The starting design was a 124-residue nanobody, modelled against an RNA polymerase sigma-70 region 2 domain-containing protein from Lachnospiraceae. Nothing was measured in the lab: every structure was computed, and every effect was judged from the predicted interface.

Target sequence: MEDQKIIALYFQRAETAITESKNKYSRLLLSISYGILKIMADAEECENDTYLKTWNAIPPKQPENLQAFLSKIVRNLSLDRYDSLHAEKRGGGEVPVVLEELSEVLPDKGAIPGESN

Starting nanobody: QVQLQESGGGLVQAGGSLKLSCTASGLTFSTVAVGWFRQIARKKREFVASITGSDGSTNYLDSVKGRFIISRDDAKNTLYLQMNSLKPEDTAVYYCAADDLDLPSRRTSAYDYWGQGTQVTVSS

Residues are numbered sequentially along each chain, without an antibody numbering scheme. The nanobody sat on a mostly helical surface and held it through CDR3. Its L101 lay against the target's K61, F69, K72 and I73, and its L103 against K53, I73 and L77. Around these leucines, D99 and D112 formed salt bridges with the target's K72, while R107 paired with D83 and leaned on L79. Backbone hydrogen bonds tied the binder's D100, D102 and R106 to the target's K61, K53 and D80, respectively.

## Round 1: T52S/L101V/P104L

The binder's T52, in CDR2, had no lasting target contact. In CDR3, L101 covered the patch around the target's F69 and I73, and P104 grazed K53 and D80. Predicted affinity increased, and this became the baseline.

V101 sat against the target's A57, F69 and I73, while S52 and L104 made no stable contact. The pose shifted, breaking the D99 salt bridge and the D100 backbone bond. In exchange, the binder's S105 hydrogen-bonded to D80, S109 hydrogen-bonded to N76, and A110 settled against N76. A smaller side chain at 101 or the loss of proline may have let the loop reseat, but their effects cannot be separated.

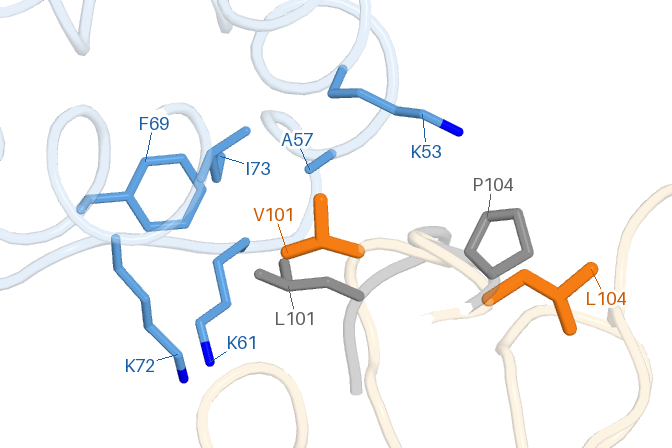
L101V and P104L near the target's K53, A57, K61, F69, K72 and I73, with old side chains gray, new ones orange and target residues blue. Dashes in these pictures mark polar contacts in a single prediction; the text follows the consensus of the predictions, so the two can differ.

## Round 2: D99A

The binder's D99, near the start of CDR3, no longer had a steady partner on the target. The alanine variant was expected to be a stronger binder and was kept.

A99 made no contact either, though the pose moved. Removing an unpaired charge may have eased the loop's fit, but the contacts do not explain the gain.

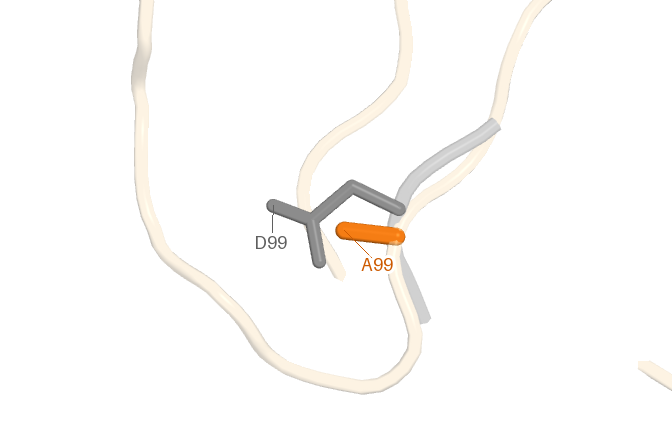
D99A, with no target residue close enough to be drawn.

## Round 3: R107Y/S109Q/Y113Q

In CDR3, R107 bridged to the target's D83 and rested on L79, S109 held N76 through backbone and side-chain hydrogen bonds, and Y113 brushed K61. The mutations were expected to reduce affinity sharply and were discarded.

In a shifted pose, Y107 still reached L79 and hydrogen-bonded to D83, but could offer no positive charge. Q109 only skimmed N76 and its neighbours, and Q113 had no stable contact. Losing the salt bridge and the short serine's bonds together probably weakened this end of the interface.

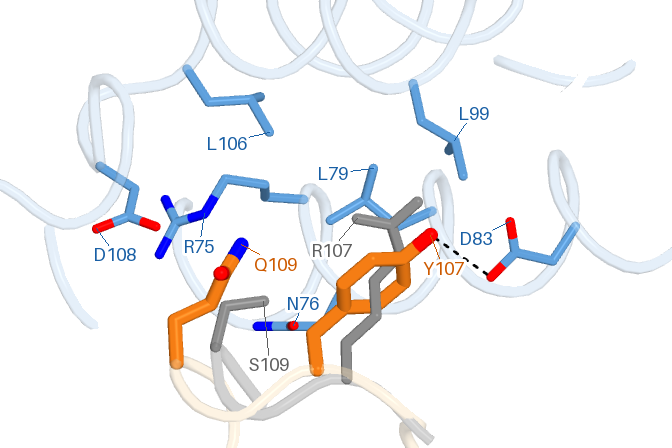
R107Y and S109Q, with target residues including R75, N76, L79 and D83.

## Round 4: R107N

This time the binder's R107, with its contacts to the target's L79 and D83, was changed alone. Predicted affinity decreased, so arginine stayed.

N107 hydrogen-bonded to the target's D80 instead, as did the backbone of R106, and S109 lost its backbone bond to N76 as the pose moved. Asparagine is short and neutral, so it presumably could not both cover L79 and answer the charge of D83.

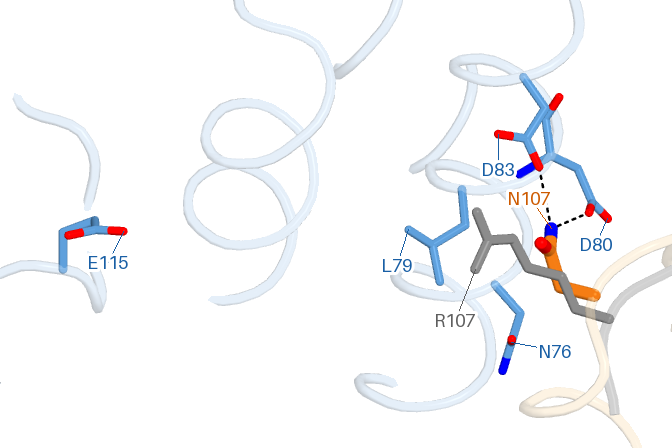
R107N, with target residues including N76, L79, D80 and D83.

## Round 5: F29L/S54R

Neither F29 in CDR1 nor S54 in CDR2 was in steady contact with the target. Predicted affinity was essentially unchanged, and the baseline stood.

The pose adjusted and the longer R54 reached the target's N56, while L29 stayed out of contact. Either the new contact was worth little or the other mutation offset it.

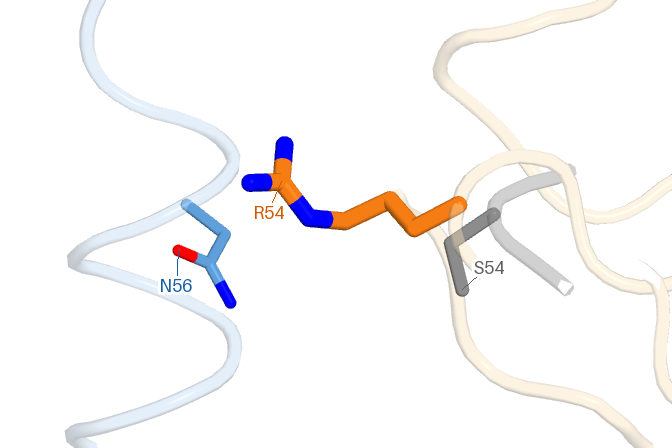
S54R beside the target's N56.

## Round 6: L103R/R107I/S109Q

The binder's L103 rested on the target's L77, R107 engaged L79 and D83, and S109 was bonded to N76. The variant came out far behind in the prediction and was dropped.

No reliable pose emerged, so new contacts could not be read. The mutations put a charge at a hydrophobic contact, removed the partner of D83 and lengthened a small hydrogen-bonding residue, any of which could have been costly.

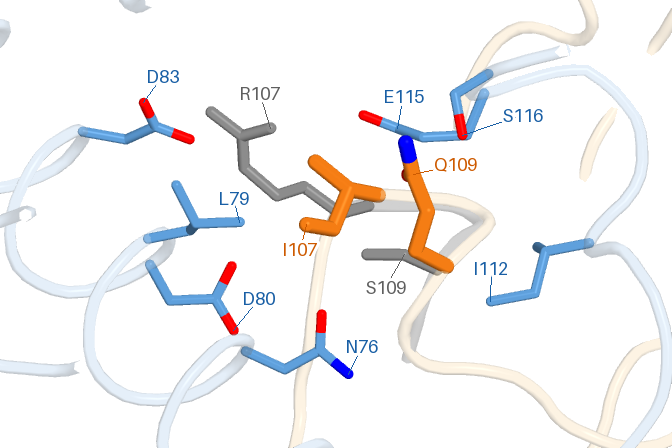
R107I and S109Q laid onto the earlier design's pose, with target residues including N76, L79, D80 and D83.

## Round 7: L103I/D112L

Here L103, against the target's L77, was changed along with D112, the CDR3 partner of the target's K72. This was expected to be a much weaker binder and was set aside.

The model found no convincing placement. Leucine at 112 cannot form a salt bridge, and isoleucine branches closer to the backbone than leucine, which may have spoiled the fit at 103. Neither was tested alone.

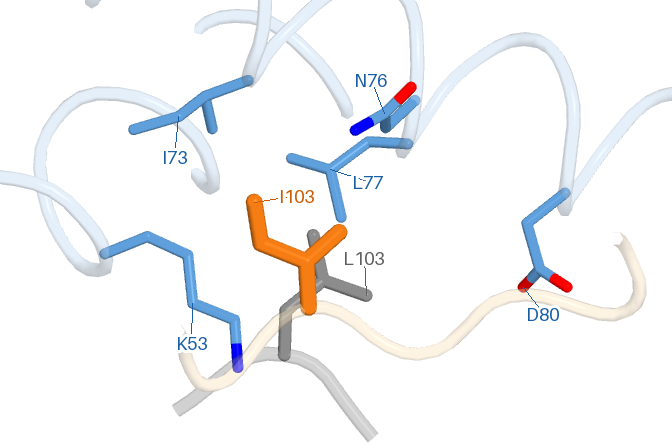
L103I near the target's K53, I73, N76, L77 and D80.

## Round 8: T31L/S54R

T31 in CDR1 and S54 in CDR2 both lacked a lasting target contact. The pair was expected to enhance affinity and entered the baseline.

With a shift in pose, L31 met the target's P60 and R54 again met N56. A leucine against a proline ring adds nonpolar contact outside CDR3. Since S54R had brought no net gain alongside F29L, L31 seemed the likelier contributor, although it was not isolated.

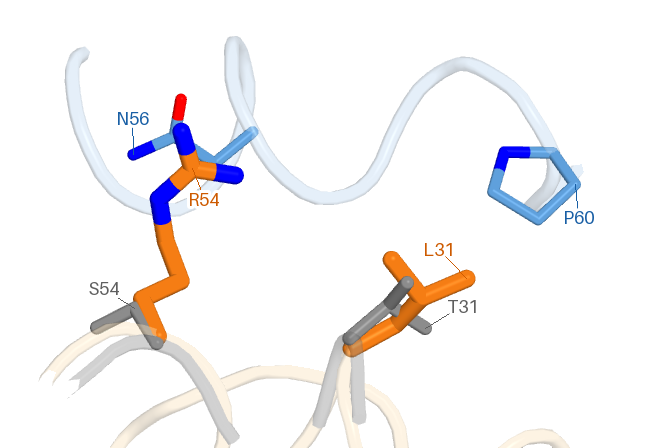
S54R and T31L with the target's N56 and P60.

## Round 9: L31T/R54S/V101I

This round reverted L31 and R54, which touched the target's P60 and N56, and enlarged V101, which sat on A57, F69 and I73. The variant came out behind in the prediction and was not kept.

Both outlying contacts disappeared. I101 retained the valine's partners and added K61, but the pose moved and S109 lost its backbone bond to N76. The reversions could account for the decline, so isoleucine itself was not shown to be harmful.

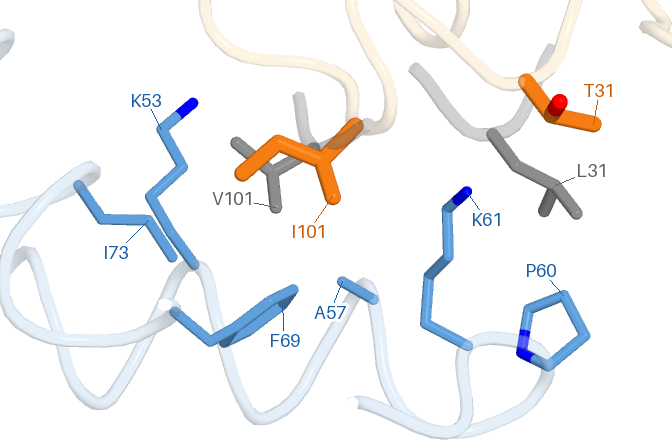
V101I and L31T near the target's K53, A57, P60, K61, F69 and I73.

## Round 10: R106H/R107Y

In CDR3, R106 only grazed the target's D80, while R107 still held L79 and D83. The changes were expected to hurt, and both arginines were retained.

H106 and Y107 each touched and hydrogen-bonded to D83, and Y107 also covered L79. However, the salt bridge was gone, and the altered pose cost L31 and R54 their contacts. As in the earlier trials at 107, neutral contacts apparently did not replace the charge pair.

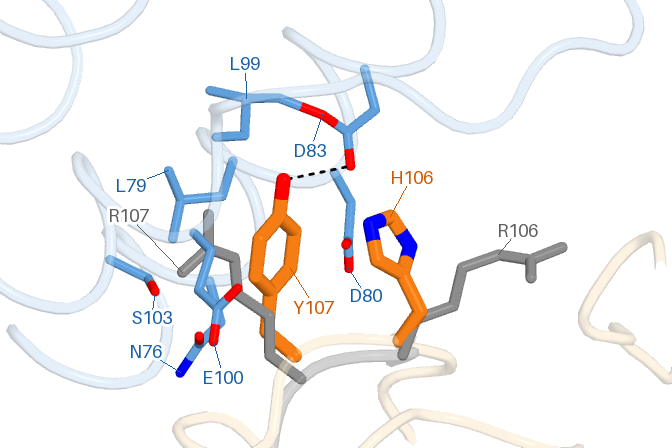
R107Y and R106H, with target residues including N76, L79, D80 and D83.

## Round 11: V34S/Y113N

V34 in CDR1 had no stable target contact, and Y113 in CDR3 lay just within reach of the target's K61. Predicted affinity rose, making this the new baseline.

Neither S34 nor N113 held the target, and R54 drew back from N56 as the pose shifted. These contacts offer no explanation, though an indirect effect on how the loops sat is possible.

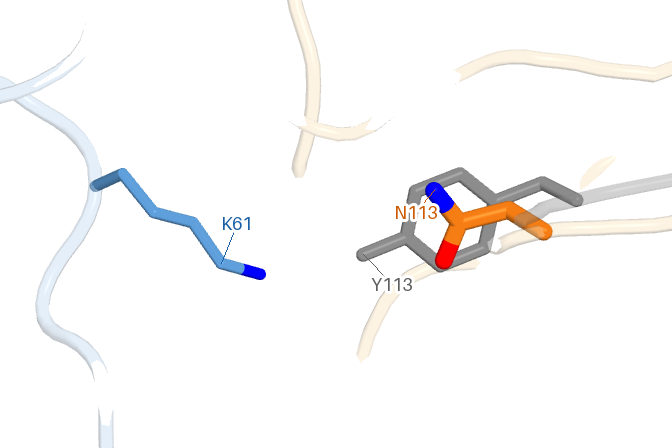
Y113N near the target's K61.

## Round 12: L104Y/A110P

Within CDR3, L104 brushed the target's D80 and A110 lay against N76. Predicted affinity fell steeply, and the baseline was unchanged.

The variant could not be placed with confidence. Proline restricts the backbone and removes its amide hydrogen, which may have distorted the stretch holding N76. The bulky tyrosine could also have interfered.

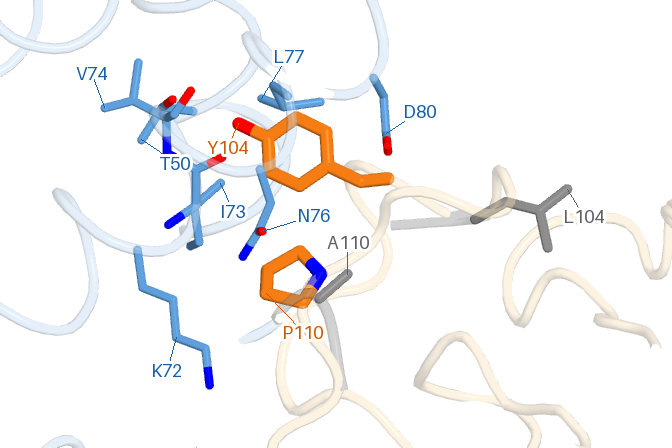
L104Y and A110P laid onto the earlier design's pose, with target residues including K72, I73, N76, L77 and D80.

## Round 13: S105W

The binder's S105, in the middle of CDR3, hydrogen-bonded to the target's D80. Tryptophan there was expected to reduce affinity greatly and was rejected.

This single mutation was enough to leave the model without a dependable pose. Most likely the large ring could not fit where a small hydroxyl had met the aspartate.

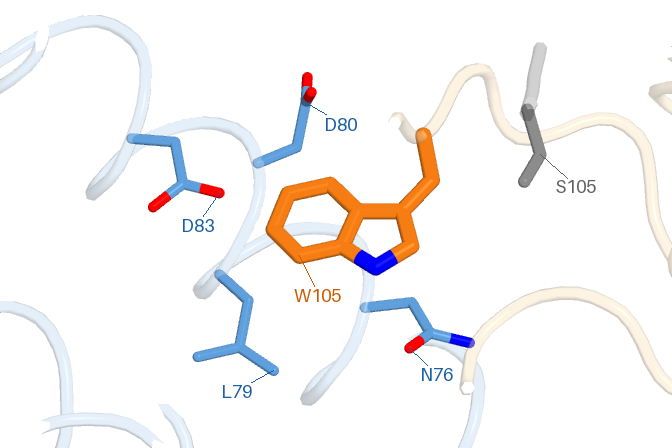
S105W near the target's N76, L79, D80 and D83.

## Round 14: V101T/A110S

V101 sat on the target's A57, F69 and I73, and A110 on N76. The more polar pair came out far behind in the prediction and was not carried forward.

T101 touched K53, A57 and I73 but lost F69, while S110 stayed on N76. In the shifted pose, R54 regained N56 and R107 gained a salt bridge with D80, without rescuing the result. Threonine has nearly valine's shape, so a hydroxyl on a hydrophobic patch is a plausible cause, though S110 may share the blame.

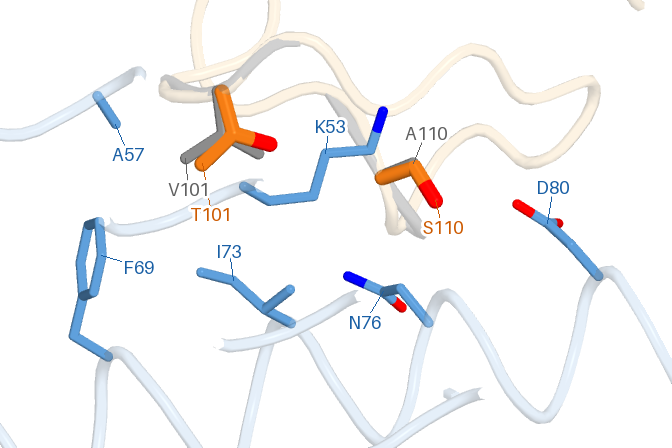
V101T and A110S, with the old binder laid onto the new pose, near the target's K53, A57, F69, I73, N76 and D80.

## Round 15: R54F/L104I

Both positions were marginal, with R54 in CDR2 skimming the target's N56 and L104 in CDR3 skimming D80. The variant was expected to be a weaker binder and was dropped.

F54 lay more firmly against N56, and I104 remained at the fringe of D80. The contacts give no clear reason for the loss.

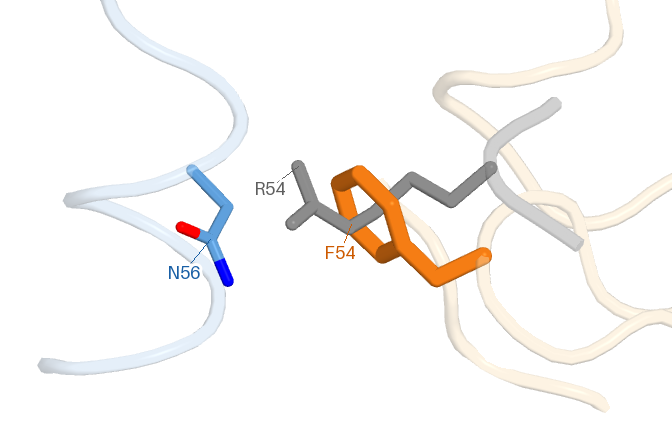
R54F beside the target's N56.

## Round 16: L31T/S34V

Two CDR1 positions returned to their starting residues: L31, which rested on the target's P60, and S34, which had no steady contact. Predicted affinity decreased, so both were left as they had been.

Neither T31 nor V34 engaged the target. This fit a useful role for the P60 contact, though an indirect contribution from position 34 could not be excluded.

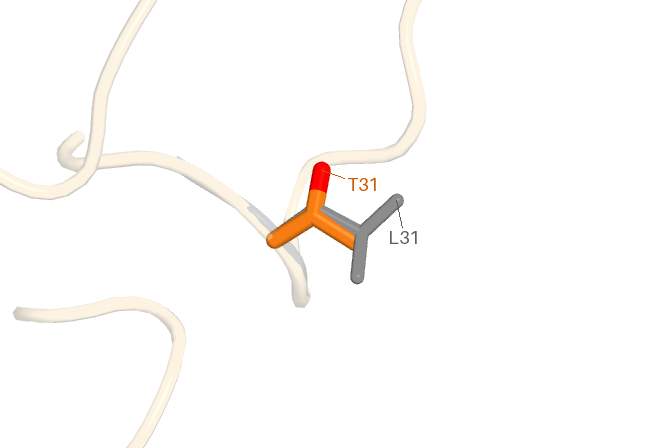
L31T, with the old binder laid onto the new pose and no target residue close enough to be drawn.

## The final design

The best design came from round 11 and carried T31L/V34S/T52S/S54R/D99A/L101V/P104L/Y113N. Its interface was confidently modelled, and it was expected to be a much stronger binder than the start.

Final nanobody: QVQLQESGGGLVQAGGSLKLSCTASGLTFSLVASGWFRQIARKKREFVASISGRDGSTNYLDSVKGRFIISRDDAKNTLYLQMNSLKPEDTAVYYCAAADVDLLSRRTSAYDNWGQGTQVTVSS

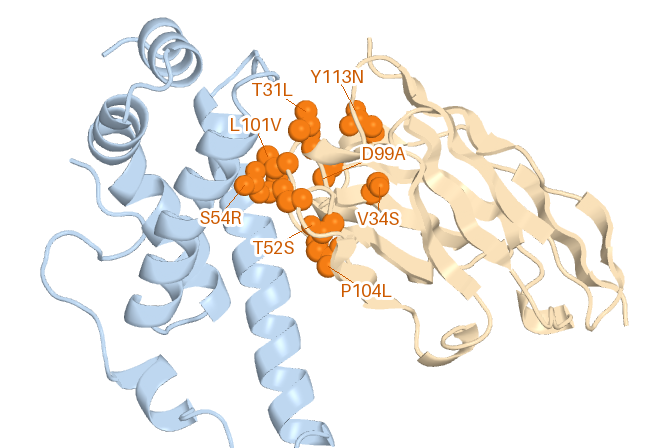
The whole final complex, with the target pale blue, the binder pale orange and side chains that differ from the start as orange spheres.

## What this target wants

The predictions favored a CDR3 with a nonpolar centre. A compact hydrophobic residue at 101 covered the target's A57, F69 and I73, and leucine at 103 lay on N76 and L77. Between them, the backbone bond from D102 to K53 persisted. Small residues suited the neighbouring polar surface, with the binder's S105 on D80 and its S109 and A110 on N76.

Complementary charges flanked this centre: the binder's R107 paired with D83 while covering L79, D112 paired with K72, and D100 paired with K61. Outside CDR3, leucine at 31 added a contact with P60. Alanine was favored over an unpaired aspartate at 99.

The clearest things to avoid, according to the predictions, were a bulky residue at 105 and loss of arginine at 107. A polar residue at 101, glutamine at 109, proline at 110 and replacements at 103 or 112 also appeared in strongly disfavored variants, but always alongside other mutations.